# Antibody Fv edits against bleomycin resistance protein

Target, bleomycin resistance protein from Rhodobacterales: MAPISFLETAPIFRSYDEAKARDFYIDWLGFEVSFEHRFAPELPLYMGVQRAGFVLHLSEHHGDATPGSTAFVRMTGIEDFHDEILARPNRNNRPGLDRMPWGLQVEVTDPFGNRIRFCE

Starting Fv, numbered sequentially along each chain: VH: EVQLVESGGGLVKPGGSLRLSCAASGFTINDARMHWVRQTPEKRLEWVATIYFEGGIKYFPDSVKGRFTISRDNAKNSLYLQMNSLRAEDTAVYYCARSQFVYIGGRVHYRIVWGQGTTVTVSS VL: DIVMTQTPLSLSVTPGQPASISCKSSQRLLDSDGREKLNWYLQKPGQSPQLLIYYASNRASGVPDRFSGSGSGTDFTLKISRVEAEDVGVYYCMQRIQRPYTFGGGTKVEIK

Folding the sequences together gives this model.
Amino acid sequence: MAPISFLETAPIFRSYDEAKARDFYIDWLGFEVSFEHRFAPELPLYMGVQRAGFVLHLSEHHGDATPGSTAFVRMTGIEDFHDEILARPNRNNRPGLDRMPWGLQVEVTDPFGNRIRFCE
Amino acid sequence: EVQLVESGGGLVKPGGSLRLSCAASGFTINDARMHWVRQTPEKRLEWVATIYFEGGIKYFPDSVKGRFTISRDNAKNSLYLQMNSLRAEDTAVYYCARSQFVYIGGRVHYRIVWGQGTTVTVSS
Amino acid sequence: DIVMTQTPLSLSVTPGQPASISCKSSQRLLDSDGREKLNWYLQKPGQSPQLLIYYASNRASGVPDRFSGSGSGTDFTLKISRVEAEDVGVYYCMQRIQRPYTFGGGTKVEIK
Repeated sequence: MAPISFLETAPIFRSYDEAKARDFYIDWLGFEVSFEHRFAPELPLYMGVQRAGFVLHLSEHHGDATPGSTAFVRMTGIEDFHDEILARPNRNNRPGLDRMPWGLQVEVTDPFGNRIRFCE
Repeated sequence: EVQLVESGGGLVKPGGSLRLSCAASGFTINDARMHWVRQTPEKRLEWVATIYFEGGIKYFPDSVKGRFTISRDNAKNSLYLQMNSLRAEDTAVYYCARSQFVYIGGRVHYRIVWGQGTTVTVSS
Repeated sequence: DIVMTQTPLSLSVTPGQPASISCKSSQRLLDSDGREKLNWYLQKPGQSPQLLIYYASNRASGVPDRFSGSGSGTDFTLKISRVEAEDVGVYYCMQRIQRPYTFGGGTKVEIK
């Protein structure tokens, strides 16, 4: 009898634009695409992205996610991460590295109003 | 031309204090991580302090924690190390360093520039 | 603290011949981002240290291609394919996977 094991957790964020999602998650945050899916070429995109064990799904499907969702991500190496993303070009984002009661935090907001709070 | 120039070293008795300065020219320190690294008479290198470019974030090894303080003055483009309760084992050449990630040609590169060093001697 | 052990302590090389320096860490230096957090520095006589290699294998800007870094986990190597007079000095490895950041004891390279 195999013990219960949860293998992967993936928040689903609402996306409205593939090009903007790629610019933010791939080009700026340094995520990689895990998979892409459309039921037909003209239908909404469902895309998996990941970096260093953080897995996220981006859905253009109505009803898969509420716009403006937030994920909290515990991590290590937050100074290097913050420094790295500030080095990459991004016309709209200059997140801070703030000391919160629960650790050092970088909060980013995607083009659709979703947020990720990276914390160490 | 980019430069870091340390000053404030000297001879001090055990238990004494010194304040080291590091003046930057040819670039600003505003968006850079700044460090102090020391080199002992035996030529060993030891990390001493890091200050991040925002958030008031500072790090020290246990050997100097509570005795040393790092600070930056972005307006004067300068980094400081306040050393208190000095011990003989603090005798070293003290270097300041500036590190950063830079985006060039679609890639993030790591860069670090070291100063020339200032000598601290802690002796009776 | 992560102990960084360099071998040899000194190395005397005929110009134009290869050189190899070993750096071993007491813990793995591979970070969750897939990068080995190991740097190599050269301190030429009378100078401050200068960066040669970062992330175990990436040459810093302006570093000649005769320098190469390799290794993973706990075992790392710096190779100089053909040693030149300007390569004389003390070579240090350094880990930045966790604080306190620590250096190896150094390897002095001289010309025969």

All structures and binding outcomes here were predicted, with no experimental measurements behind them.

## Light-chain S32G

Modelling suggested that S32G enhanced recognition of the target. Ser32 in CDR-L1 had grazed target Ala52 and Thr76, and glycine grazed only Ala52. Neighbouring light-chain Asp33 gained a salt bridge to target Arg51, despite also nearing the like-charged Glu84. Glycine may have let the loop settle more comfortably. This mutant became the parent.

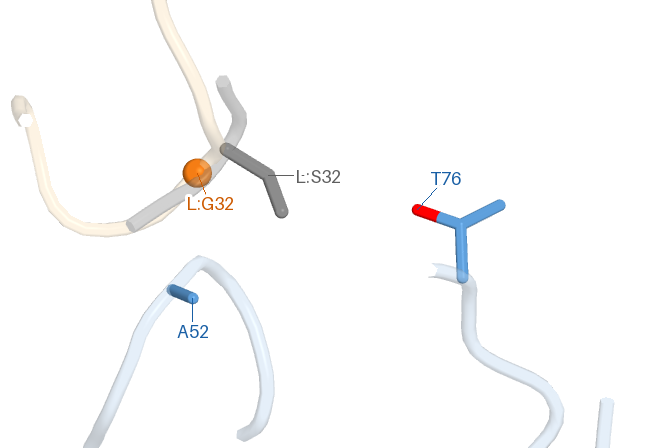
Light-chain S32G beside target Ala52 and Thr76, with the old side chain gray, the new orange and target residues blue. Dashes in these pictures mark polar contacts in a single prediction; only those that persist from model to model count as bonds in the text.

## Heavy-chain Y110F + light-chain G32S

With Y110F + G32S, predicted affinity fell sharply. Neither residue at CDR-H3 position 110 held a steady contact. The restored serine and light-chain Asp31 hydrogen-bonded to target Thr76, but light-chain Asp33 lost its bridge to Arg51. That loss was a plausible cause, though an indirect effect of Y110F could not be excluded.

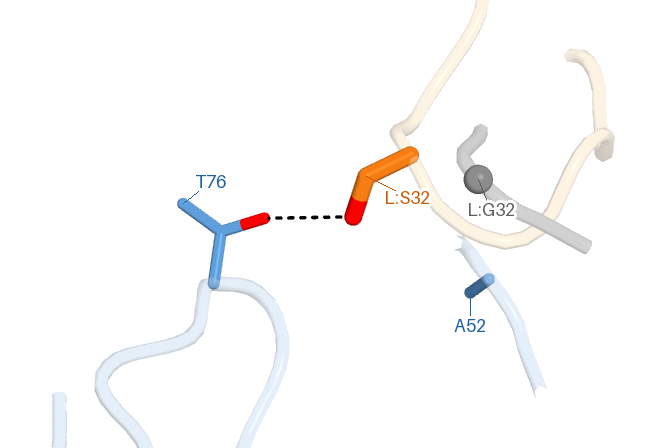
Light-chain G32S beside target Ala52 and Thr76.

## Light-chain G32M

Under G32M, the modelled interaction was disfavoured. Methionine only brushed target Ala52 and Thr76. Light-chain Asp33 gained packing against target Arg51, while heavy-chain Glu54 lost it against Gly96. Like serine, methionine may have restricted a loop that benefited from glycine's freedom.

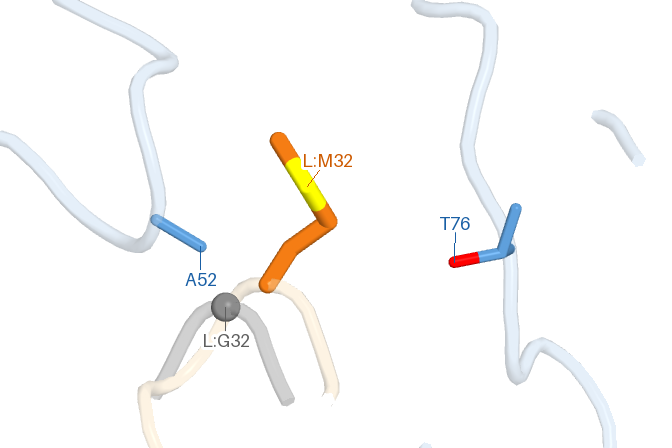
Light-chain G32M beside target Ala52 and Thr76.

## Heavy-chain D31E + I57S

Modelling suggested that D31E + I57S left recognition about the same, and the parent was kept. In CDR-H1, Glu31 lost the aspartate's salt bridge to target Arg94. In CDR-H2, Ser57 exchanged packing against target Leu97 and Leu104 for hydrogen bonds to Glu79 and Arg99, while the heavy-chain Gly55 backbone bonded to target Leu97 and Arg99. Gains and losses may have cancelled.

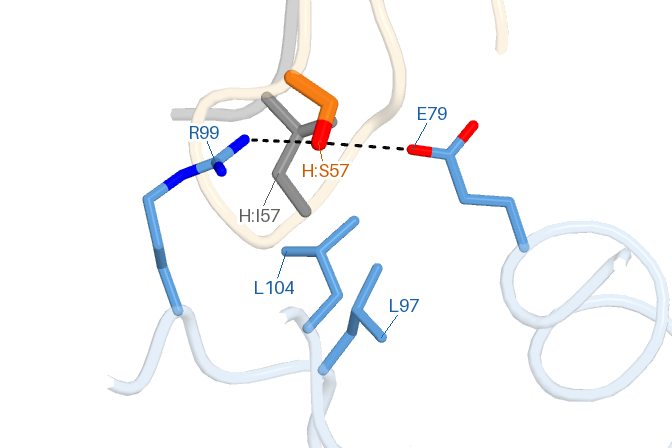
Heavy-chain I57S among target Glu79, Leu97, Arg99 and Leu104.

## Heavy-chain V102Y + light-chain D33E

With V102Y + D33E, computed affinity fell. Tyr102 in CDR-H3, like valine, scarcely reached target Ala87. Light-chain Glu33 kept the bridge to target Arg51, stayed near Glu84 and added packing against Arg51 and Ala52. These contacts did not explain the decline.

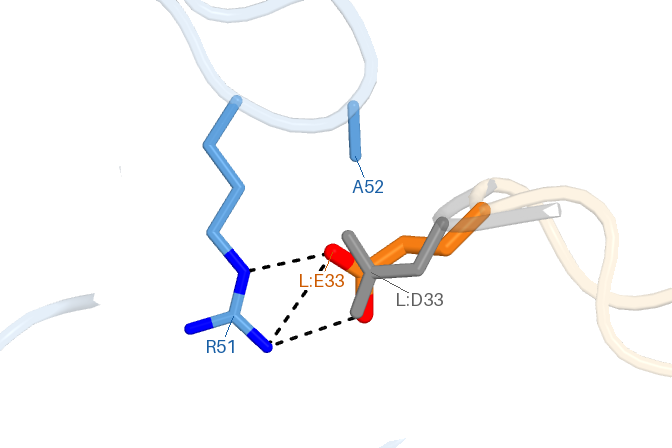
Light-chain D33E beside target Arg51 and Ala52.

## Heavy-chain D31T + Y103F

Under D31T + Y103F, the predicted interaction was essentially unaffected, and neither edit was kept. Thr31 gave up the bridge to target Arg94, which again appeared dispensable. Phe103 in CDR-H3 lay against target Arg88 and Pro89 as tyrosine had, suggesting that the ring sufficed without its hydroxyl.

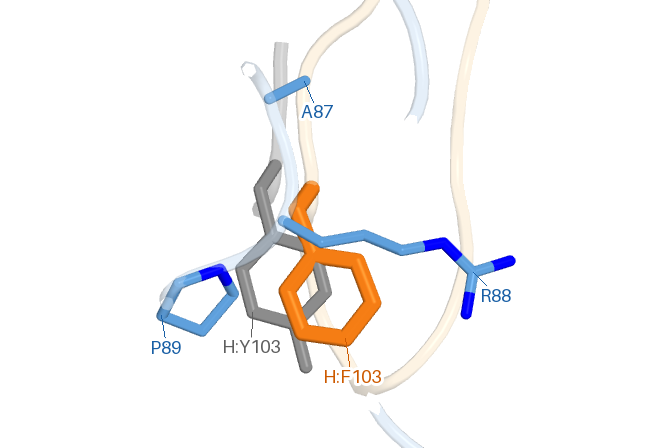
Heavy-chain Y103F beside target Ala87, Arg88 and Pro89.

## Heavy-chain V108H + light-chain D33Q

Modelling suggested that V108H + D33Q severely hindered recognition. In the parent, CDR-H3 Val108 rested against target Glu84 and Arg88, and light-chain Asp33 paired with Arg51. The mutant could not be placed reliably on the target, so its contacts were unknown. Neutral glutamine could not have preserved a salt bridge, but either edit might have been responsible.

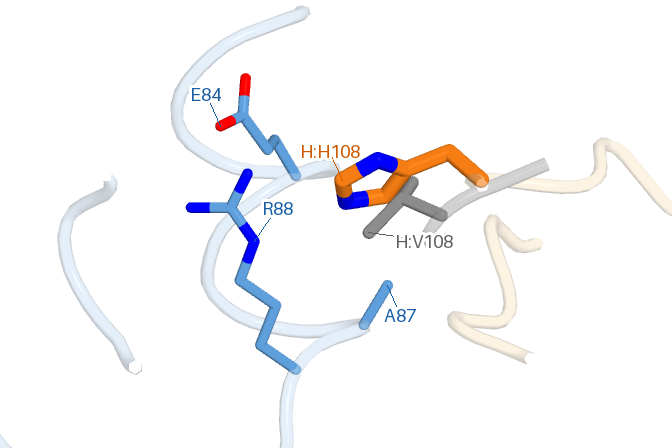
Heavy-chain V108H with target Glu84, Ala87 and Arg88.

## Heavy-chain G55V

With G55V, predicted affinity dropped steeply. Gly55 in CDR-H2 had skimmed target Leu97, and valine merely skimmed Leu97 and Asp98. Meanwhile, heavy-chain Phe53 lost its packing against target Asp83, and heavy-chain Glu54 lost its Gly96 contact and its hydrogen bond to the Leu97 backbone. The branched side chain apparently disturbed its neighbours without compensation in this parent.

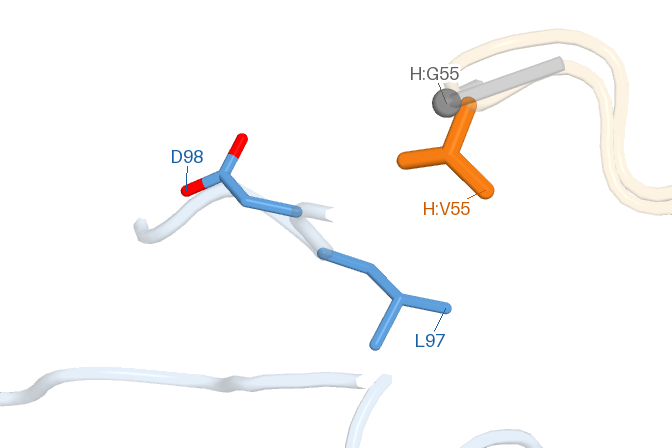
Heavy-chain G55V beside target Leu97 and Asp98.

## Light-chain K37H

Under K37H, the computed interaction was about unchanged, and lysine stayed. Histidine reduced this CDR-L1 position's salt bridge with target Asp80 to a glancing contact. Heavy-chain Arg33 and light-chain Arg96 also paired with Asp80, perhaps making the lysine redundant.

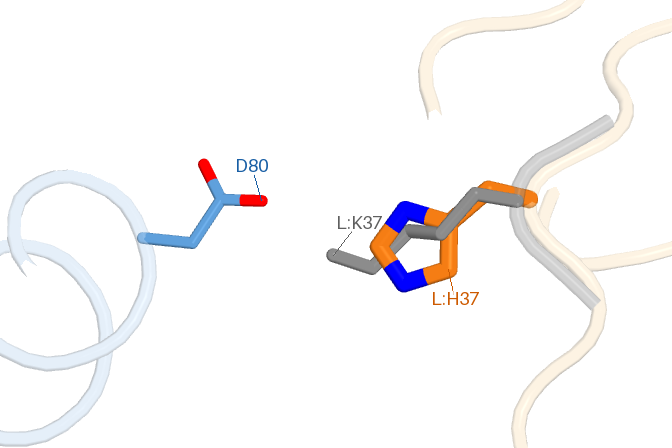
Light-chain K37H beside target Asp80.

## Heavy-chain E54D + V108M

Modelling suggested that E54D + V108M greatly impaired recognition. The shorter Asp54 lost packing against target His82 and Gly96, along with the Leu97 backbone bond. Met108 kept valine's contacts and added target Ala87. Heavy-chain Tyr52 traded its bonds to the Glu79 and Asp83 backbones for one to the Asp83 side chain, and neighbouring Phe53 came off Asp83. Disruption of CDR-H2 seemed the likely cost, although neither edit was isolated.

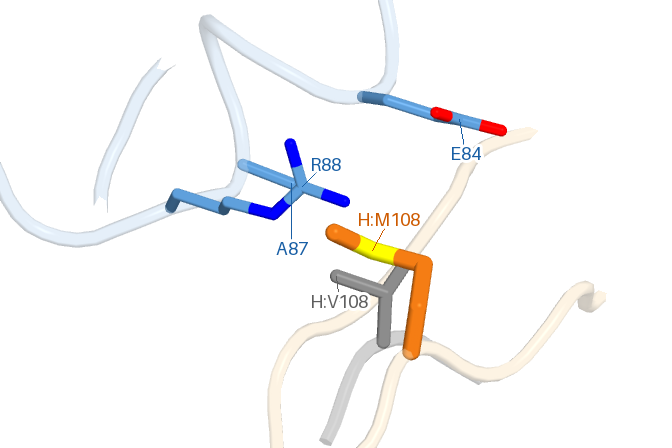
Heavy-chain V108M beside target Glu84, Ala87 and Arg88.

## Heavy-chain F53R + G55V

With F53R + G55V, predicted affinity rose, and this mutant became the parent. Phe53 had packed against target His82, Asp83 and Leu86. Arginine kept the Leu86 contact and formed a salt bridge with Asp83, despite lying near the positive Arg94. Val55 now sat against target Leu97, while heavy-chain Glu54 lost its packing and backbone bond.

Since G55V alone had fared far worse, F53R made the difference in the valine background, probably by matching the acidic helix. Whether arginine needed the valine was not tested.

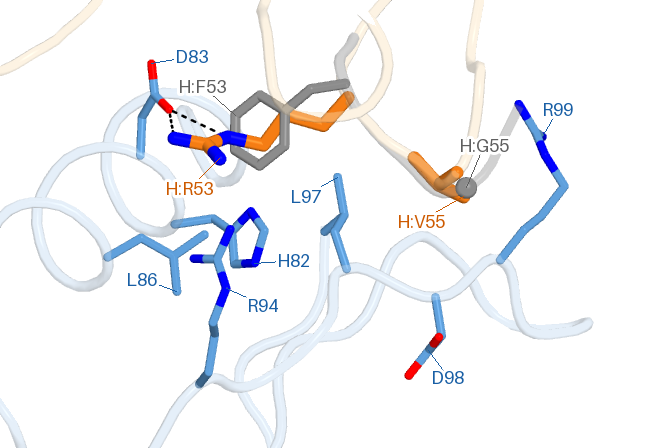
Heavy-chain F53R + G55V among target His82, Asp83, Leu86, Arg94 and Leu97.

## Light-chain K37H on the new parent

Under K37H, the modelled interaction was again largely unaffected, and the edit was dropped. As before, the bridge to target Asp80 disappeared and light-chain Asp33 gained packing against Arg51, supporting the idea that this lysine was expendable.

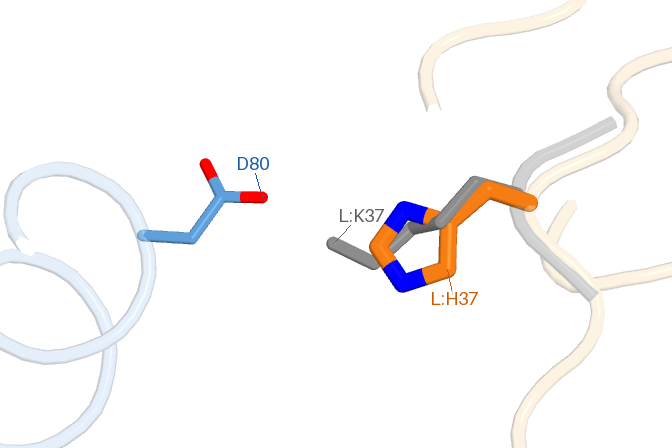
Light-chain K37H next to target Asp80.

## Heavy-chain N30I + I57S

Modelling suggested that N30I + I57S had little effect on recognition, so the parent stood. CDR-H1 position 30 made no lasting contact either way. Ser57 replaced packing against target Leu104 with a hydrogen bond to Glu79, apparently another even trade.

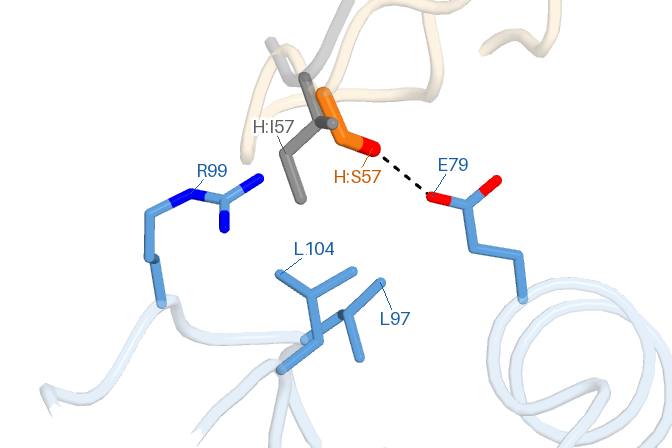
Heavy-chain I57S among target Glu79, Leu97, Arg99 and Leu104.

## Light-chain D33Y

With D33Y, computed affinity fell sharply. Tyrosine lay against target Arg51 but could not replace the salt bridge, and heavy-chain Tyr52 lost its bond to the Asp83 backbone. This single edit suggested that pairing with Arg51 was worth more than relieving repulsion from target Glu84, although the ring's bulk may also have hurt.

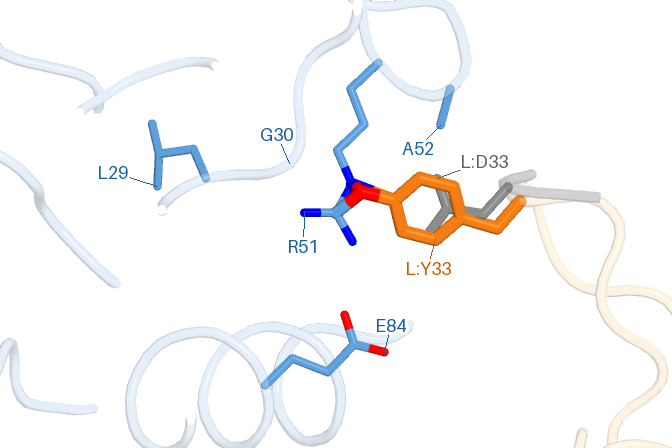
Light-chain D33Y among target Leu29, Gly30, Arg51, Ala52 and Glu84.

## Light-chain R99K

Under R99K, the predicted interaction was about the same, and arginine was retained. In CDR-L3, Arg99 had formed a salt bridge with target Glu79, which lysine hardly reached. That bridge seemed to contribute little.

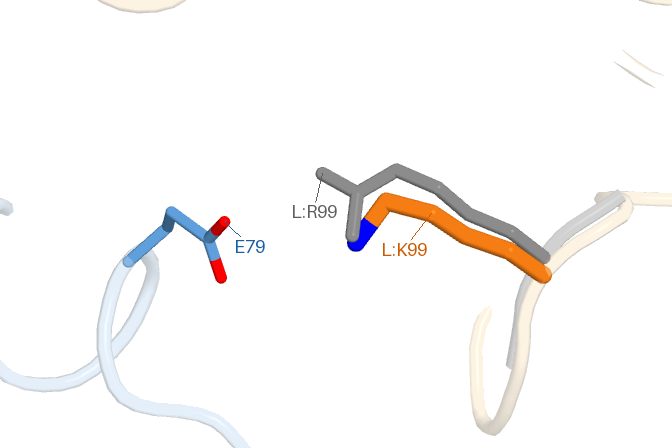
Light-chain R99K beside target Glu79.

## Heavy-chain V55D + light-chain D33P

Modelling suggested that V55D + D33P strongly hindered recognition. Asp55 abandoned valine's hydrophobic contact with target Leu97, and Pro33 rested on Ala52 without bridging to Arg51. Heavy-chain Tyr52 again lost its Asp83 backbone bond. Both edits removed a complementary contact, so the cost could not be assigned to one.

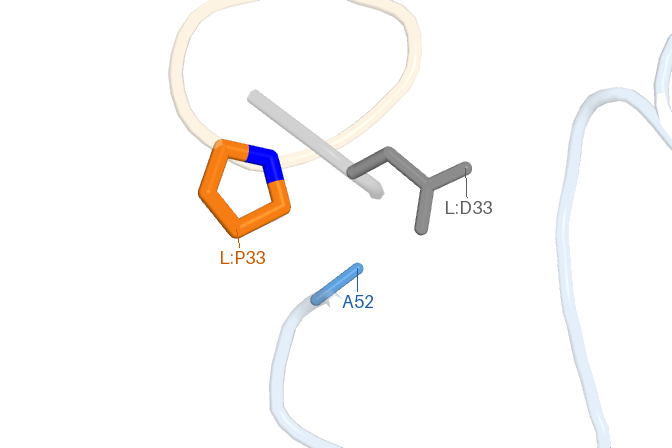
Light-chain D33P beside target Ala52, with the old binder laid onto the new pose.

## Heavy-chain Y52K + V108Y

With Y52K + V108Y, predicted affinity fell far below the parent's. Lys52 kept contacts with target His82 and Leu97 and bridged to Asp83, but lost tyrosine's packing and backbone bonds at Glu79 and Asp83. Tyr108 added hydrogen bonds to target Arg88 and the Glu84 backbone, while heavy-chain Phe101 came off Glu84. The new polar contacts may have been poor substitutes for the Tyr52 ring, though crowding at position 108 was also possible.

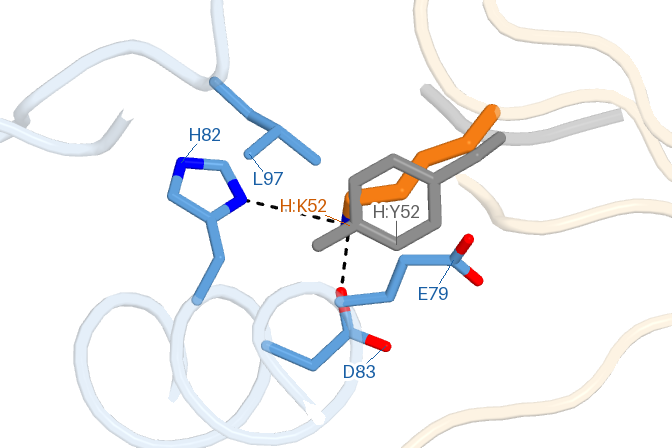
Heavy-chain Y52K among target Glu79, His82, Asp83 and Leu97.

## Light-chain S32G + heavy-chain F53R + G55V

The best design carried these three edits and was predicted to bind far better than the starting Fv, with a confidently modelled interface.

Final sequence: VH: EVQLVESGGGLVKPGGSLRLSCAASGFTINDARMHWVRQTPEKRLEWVATIYREVGIKYFPDSVKGRFTISRDNAKNSLYLQMNSLRAEDTAVYYCARSQFVYIGGRVHYRIVWGQGTTVTVSS VL: DIVMTQTPLSLSVTPGQPASISCKSSQRLLDGDGREKLNWYLQKPGQSPQLLIYYASNRASGVPDRFSGSGSGTDFTLKISRVEAEDVGVYYCMQRIQRPYTFGGGTKVEIK

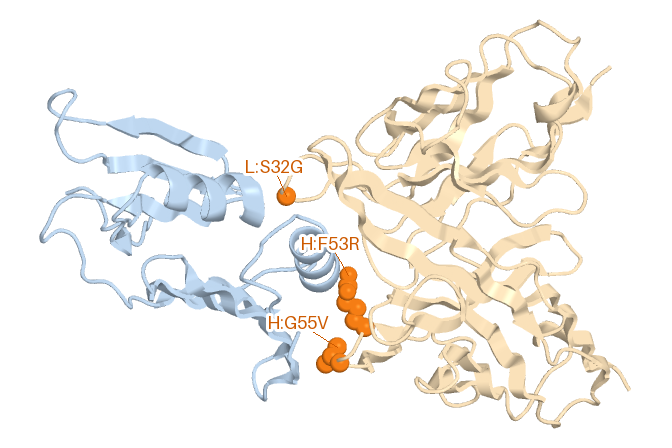
The final complex, with the target pale blue, the binder pale orange and side chains that differ from the start as orange spheres.

## What the predictions favoured

The predictions favoured positive and aromatic side chains along the target's acidic helix. Heavy-chain Arg33 and Arg53 and light-chain Arg35 and Arg96 together covered target Asp80, Asp83 and Glu84. Heavy-chain Tyr52, Tyr59 and Phe101 packed along the helix, with both tyrosines adding hydrogen bonds. Of these positions, only 52 and 53 were varied.

Around that core, the preferred design placed heavy-chain Val55 against target Leu97, and Val108 and an aromatic ring at 103 against target Arg88. In the light chain, the predictions favoured glycine at 32 and aspartate at 33, facing target Arg51. Heavy-chain positions 30, 31 and 57 and light-chain positions 37 and 99 tolerated the edits tried.

The changes to avoid were a side chain at light-chain 32 and heavy-chain G55V without F53R. Every mutant replacing light-chain Asp33 or heavy-chain Tyr52, Glu54 or Val108 also lost predicted affinity, though only D33Y was tested alone. Added contacts did not reliably help, and every mutant that lost a heavy-chain Tyr52 bond to the target backbone was predicted to bind far worse.